The starting design is a nanobody of 119 residues directed at a nuclear transport factor 2 family protein from an unclassified Flavobacterium. Its CDR3 loop reaches into a largely hydrophobic cavity between the target's helices and strands, while CDR1 and CDR2 rest along the edge. Every structure and binding effect here comes from computation, not measurement.

Target: MNIKNKQLIKDVFTQVVESTVVDEKIIADFFHPKYQQNVDGVQLDYSGFIQHMKAQKGIISNITVNFRNIVAEDELVFTNHDVIVTKNDGTIIKIHVLGEFRIAEGKIISCDELTRLEQGAPEDHNIGSMTE

Starting nanobody: QVQLVESGGGLVQAGGSLRLSCAASGSTFRALIQGWYRQAPGKQRELVATIDSLGSTNYADSVKGRFTISRDNAKNTVYLQMNSLKPEDTAVYYCRHEGFGFGVLLAYWGQGTQVTVSS

Numbering runs sequentially along each chain rather than by an antibody scheme. Substitutions are always in the binder, and each design is compared with the working design, the best so far.

The first design has F to A at position 29, S to W at 56 and F to I at 102. Binder F29 lies against target V42, S56 has no steady partner, and F102 sits among target V12, F13, V17, F31, Y35, F49, F101 and C111. Carrying these substitutions, the nanobody is probably a weaker binder. A29 only grazes the target, and W56 finds target H125. I102 keeps a backbone hydrogen bond to target E113 but packs only with F31, F49 and F101, suggesting that it underfills the pocket.

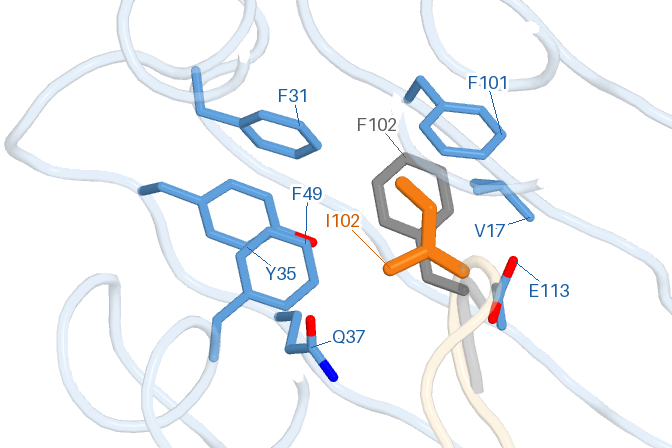
F to I at position 102 near target F31, F49 and F101, with the old side chain gray, the new one orange and target residues blue. In every panel, a dashed line is a polar contact in that particular model; the text counts only contacts that most of the models share.

Next come G to Q at position 101, where glycine brushes target Q37, V39 and E113, and L to I at 106, where leucine touches target V39 and H52. Checked computationally, this looks like a wash, so neither is kept. Q101 hydrogen-bonds to target Q37 and meets V39 and V42, while I106 retains only H52. Backbone hydrogen bonds from binder R30 to target D40 and binder G103 to target Q56 disappear, perhaps cancelling the gains.

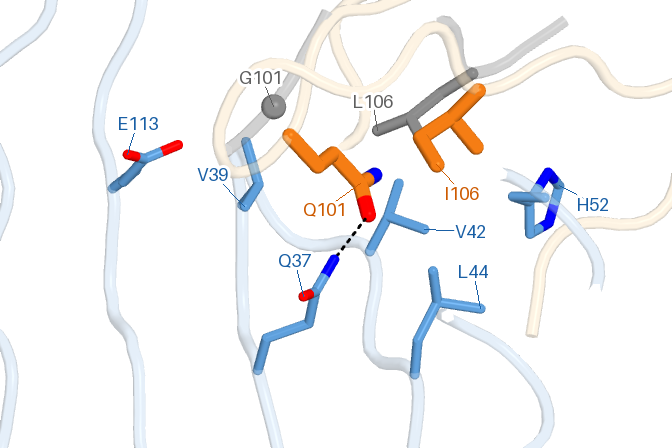
G to Q at position 101 and L to I at 106, with target Q37, V39, V42 and H52.

Now take F to M at position 29, beside target V42, and F to Y at 102, in the hydrophobic pocket. The model indicates impaired binding. M29 still touches V42, but Y102 lies toward target Q37, V39 and E113, leaving V12, F13, V17 and F31. A hydroxyl is costly to bury without a partner, which may explain the displaced ring.

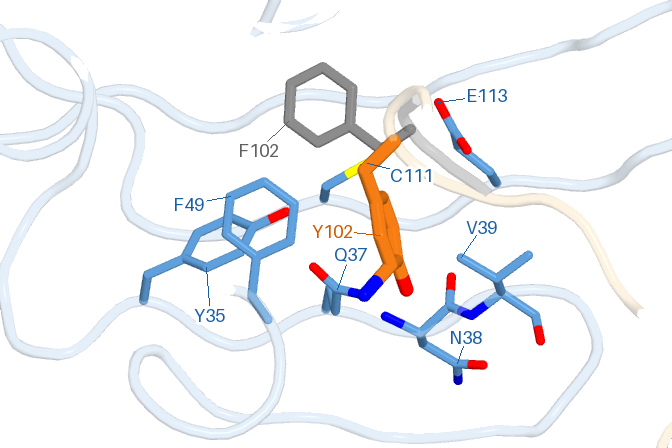
F to Y at position 102, with target Q37, V39, F49 and E113.

The next design has F to Y at position 29 and L to Y at 106. The old residues touch target V42, and target V39 and H52, respectively. With both tyrosines, the nanobody is probably a stronger binder, and this becomes the working design. Y29 adds target G41, and Y106 covers target V39 and V42. In models of this working design, Y106 also reaches target L44 and hydrogen-bonds to Q37. Tyrosine plausibly suits this mixed surface, though the two substitutions cannot be credited separately.

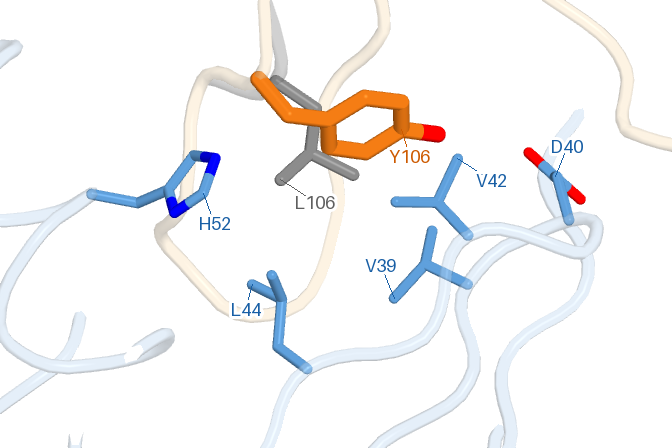
L to Y at position 106, with target V39, V42, L44 and H52.

Consider I to L at position 33, S to R at 56 and F to Y at 102. Binder I33 grazes target I93, S56 has no lasting contact, and F102 fills its pocket. In silico, this looks like a large downgrade. The nanobody has no reliably predicted placement, so contacts cannot explain the result, although tyrosine at 102 again accompanies a loss.

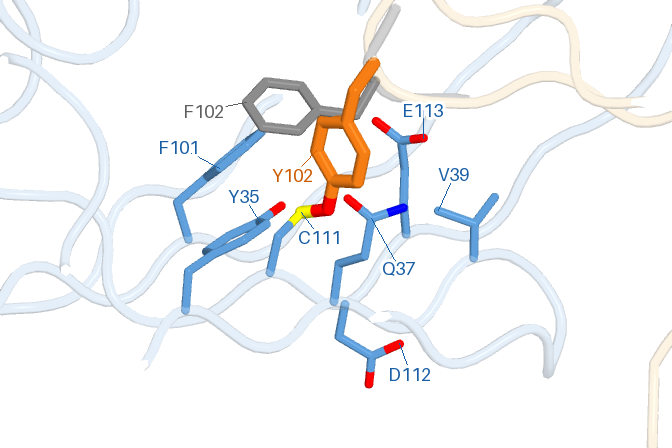
F to Y at position 102, with target Y35, Q37, C111 and E113.

Histidine enters next, through L to H at position 32, Y to H at 59 and G to H at 99. Of the old residues, only L32 has a steady partner, target I95. The prediction is improved binding, and all three enter the working design. H32 packs with target I95 and L117 and hydrogen-bonds to T115. H99 hydrogen-bonds to target D40 and T115, and the backbone of H59 to target D124. These bonds probably outweigh those that binder R30 loses, with histidine offering both a flat packing face and polar nitrogens.

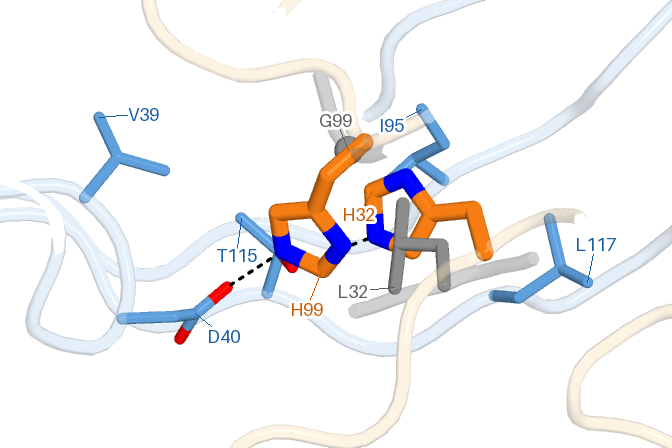
L to H at position 32 and G to H at 99, with target D40, I95, T115 and L117.

The following design has H to Y at position 59, V to I at 104 and A to E at 107. Binder H59 bonds to target D124, V104 touches target L44, F49 and H52, and A107 has no steady contact. So changed, the nanobody probably binds no differently, and the working design stands. I104 adds target M53, the D124 bond goes, and E107 finds no partner. A small gain may be offsetting a small loss.

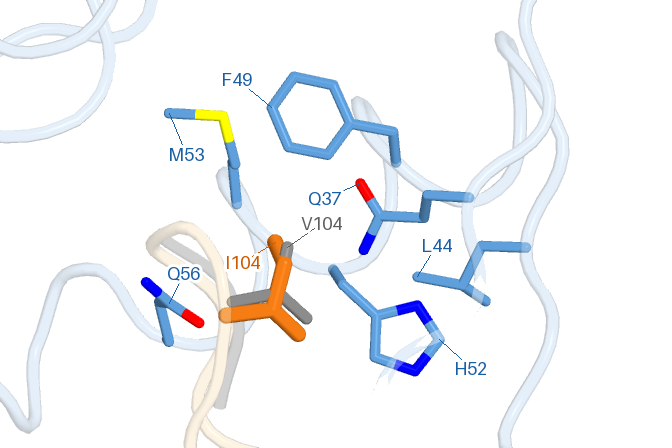
V to I at position 104, with target L44, F49, H52 and M53.

Now come D to Q at position 52, S to K at 56 and F to K at 102. Binder D52 touches target L117, S56 by now meets target E123, and F102 occupies the pocket. The computed result is a steep downgrade. Q52 keeps L117, while K56 merely skims target Q119. K102 hydrogen-bonds to target Y35 and Q37 but abandons V12, F13, V17 and F31. Those bonds are unlikely to repay burying a charge and losing the ring.

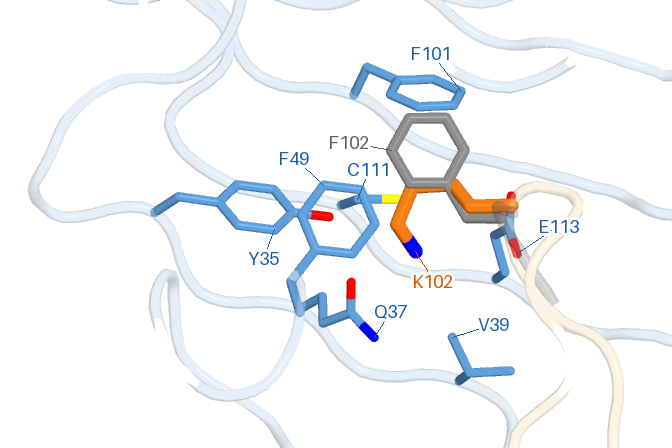
F to K at position 102, with target Y35, Q37, F49 and F101.

Take H to L at position 32, F to L at 102 and Y to S at 106. These replace the residues that bond to target T115, fill the pocket, and cover target V39, V42 and L44 while bonding to Q37. Modelled binding is severely impaired. The nanobody shifts, L32 cannot bond to T115, L102 misses target V12, Y35 and C111, and S106 meets only target H52. Even a hydrophobic replacement at 102 seems an incomplete fit, though all three losses may contribute.

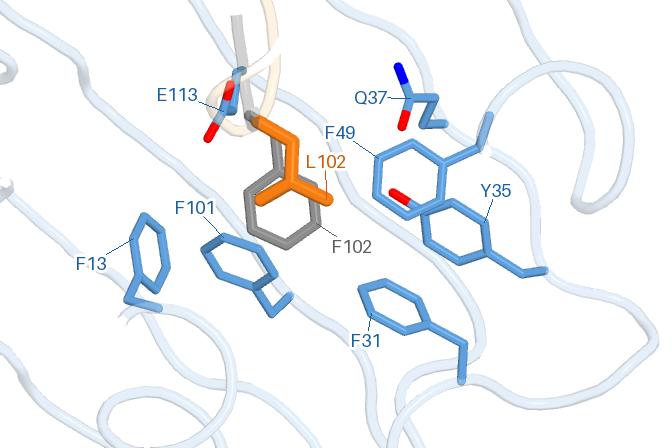
F to L at position 102, with target F13, F31, F49 and F101.

Next are S to Y at position 27, which grazes target D40 and V42, and G to Y at 103, whose backbone bonds to target Q56. Carrying these, the nanobody is probably a much weaker binder. Y27 has no steady partner. Y103 keeps the Q56 bond, packs with target V17, M53 and I63, and bonds to the backbone of target S19. However, binder F100 loses target I63 and V83, and binder F102 loses V12. The added ring apparently unseats its neighbors, so new contacts need not mean a better fit.

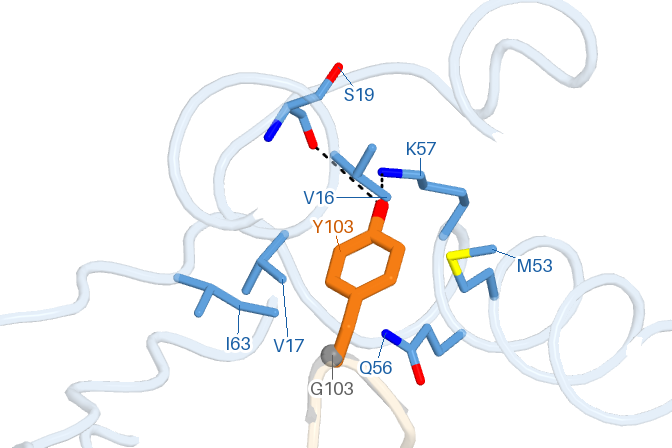
G to Y at position 103, with target V17, S19, M53, Q56 and I63.

Another design combines N to R at position 58, G to M at 101 and Y to V at 106. Binder N58 skims target P122 and D124, G101 skims target Q37, V39 and E113, and Y106 holds the patch around target V42. The calculation points to a downgrade. R58 brushes several acidic target residues without a salt bridge. M101 takes over target V39, V42 and L44, while V106 touches only H52. Methionine covers the patch but cannot replace the hydrogen bond to Q37, which may be part of the cost.

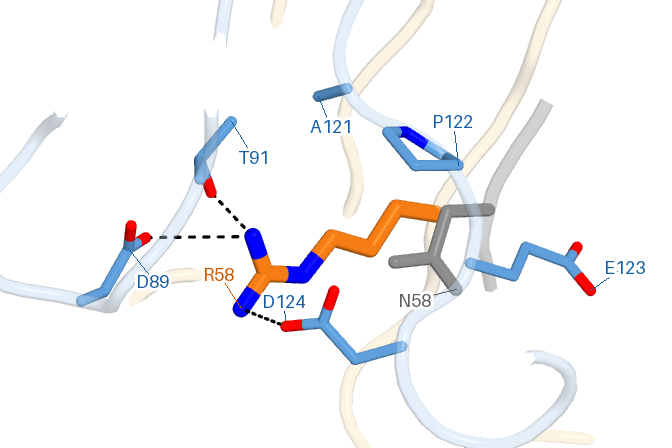
N to R at position 58, with target D89, P122, E123 and D124.

Consider G to Q at position 103, V to P at 104 and L to F at 105. Binder G103 and L105 bond through their backbones to target Q56, L105 also touches target I59, and V104 lies against target L44, F49 and H52. Predicted binding is greatly impaired. Both Q56 bonds vanish, Q103 meets target F49 and M53, P104 moves to I63, and F105 packs with Q56, I59 and I60. Binder F100 again loses target I63 and V83. Removing a flexible glycine and adding a rigid proline probably reshapes the loop.

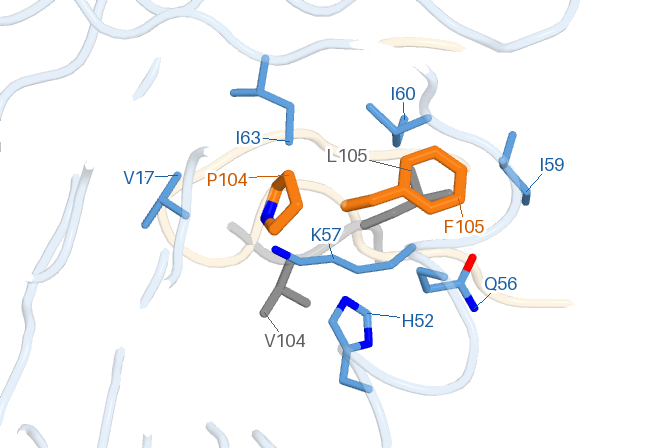
V to P at position 104 and L to F at 105, with target Q56, I59, I60 and I63.

Now take T to F at position 28, V to I at 104 and A to E at 107. Binder T28 and A107 lack steady contacts, and V104 touches target L44, F49 and H52. This nanobody is probably a stronger binder and becomes the working design. F28 lies across target V39, D40 and V42, while binder Y29 trades V42 for a backbone hydrogen bond with D40. I104 packs with target F49, H52 and M53, and E107 remains unpartnered. F28 is a plausible source of the gain, but the earlier neutral design with I104 and E107 also changed position 59, so it is an imperfect control.

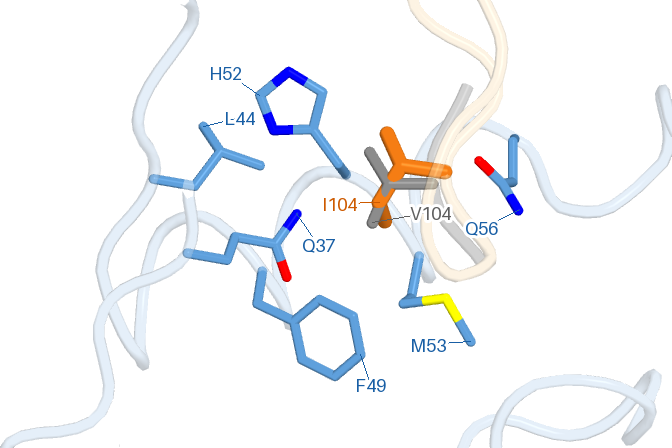
V to I at position 104, with target F49, H52 and M53.

The next design has F to I at position 28, G to N at 103 and Y to F at 106. Binder F28 covers target V39, D40 and V42, G103 bonds to target Q56, and Y106 bonds to target Q37. In the model, this is a major downgrade. The nanobody shifts and I28 loses steady contact. N103 keeps the Q56 bond and presses against target V17 and M53, while F106 packs with V42, L44 and H52 but has no hydroxyl for Q37. Lost packing, crowding and the missing bond could each matter.

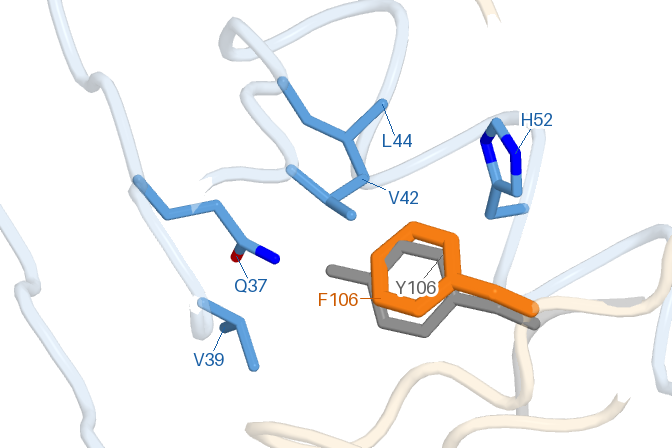
Y to F at position 106, with target Q37, V42, L44 and H52.

Take L to S at position 105 and Y to M at 106. Binder L105 packs with target Q56, I60 and K87, and Y106 covers target V39, V42 and L44 while bonding to Q37. The prediction is sharply impaired binding. S105 keeps its backbone bond to Q56 but loses the packing, and M106 keeps the hydrophobic partners but loses Q37. Binder Y29 and H99 also lose bonds to target D40 and T115, respectively, suggesting that the effects spread across the interface.

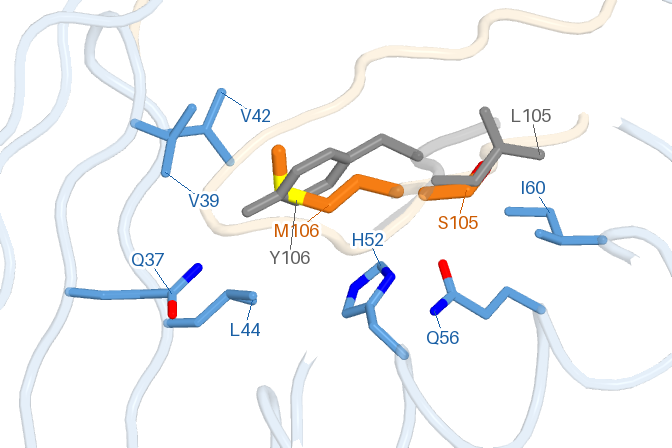
L to S at position 105 and Y to M at 106, with target Q37, V39, V42, Q56 and I60.

The best design overall carries F28, Y29, H32, H59, H99, I104, Y106 and E107. It is predicted to bind far better than the start, with a confidently modelled interface.

Final nanobody: QVQLVESGGGLVQAGGSLRLSCAASGSFYRAHIQGWYRQAPGKQRELVATIDSLGSTNHADSVKGRFTISRDNAKNTVYLQMNSLKPEDTAVYYCRHEHFGFGILYEYWGQGTQVTVSS

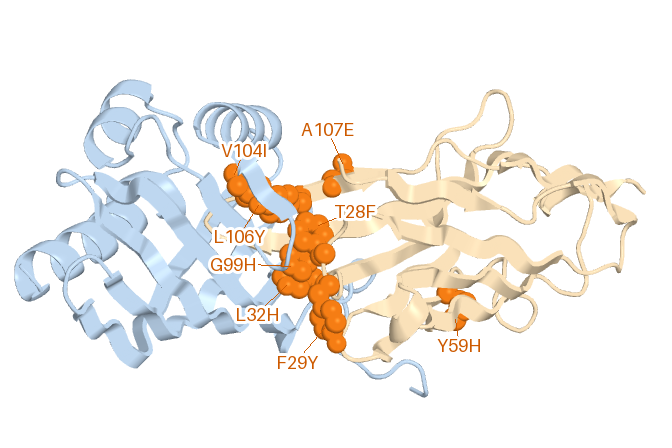
The final complex, with the target pale blue, the binder pale orange and side chains that differ from the start as orange spheres.

For this target, the predictions favor a hydrophobic CDR3 core. Binder F102 fills the aromatic pocket, F100 meets target I63, V83, V85 and I95, and glycine at 103 appears to leave room for both. Binder position 104 takes valine or isoleucine against target F49 and H52, and leucine at 105 packs beside Q56, which holds the loop's backbone. Around that core, the models favor rings and well-placed polar groups: binder Y106 at target Q37 and V42, F28 over V39 and V42, H32 and H99 at T115, and the E98 salt bridge to K87, present from the start.

The predictions argue against aliphatic, hydroxyl-bearing or charged replacements at binder position 102, side chains at 103, proline at 104, serine at 105 and giving up tyrosine at 106. Because every design changes several residues at once, these are inferred preferences, best supported at 102, 103 and 106, where different replacements point the same way.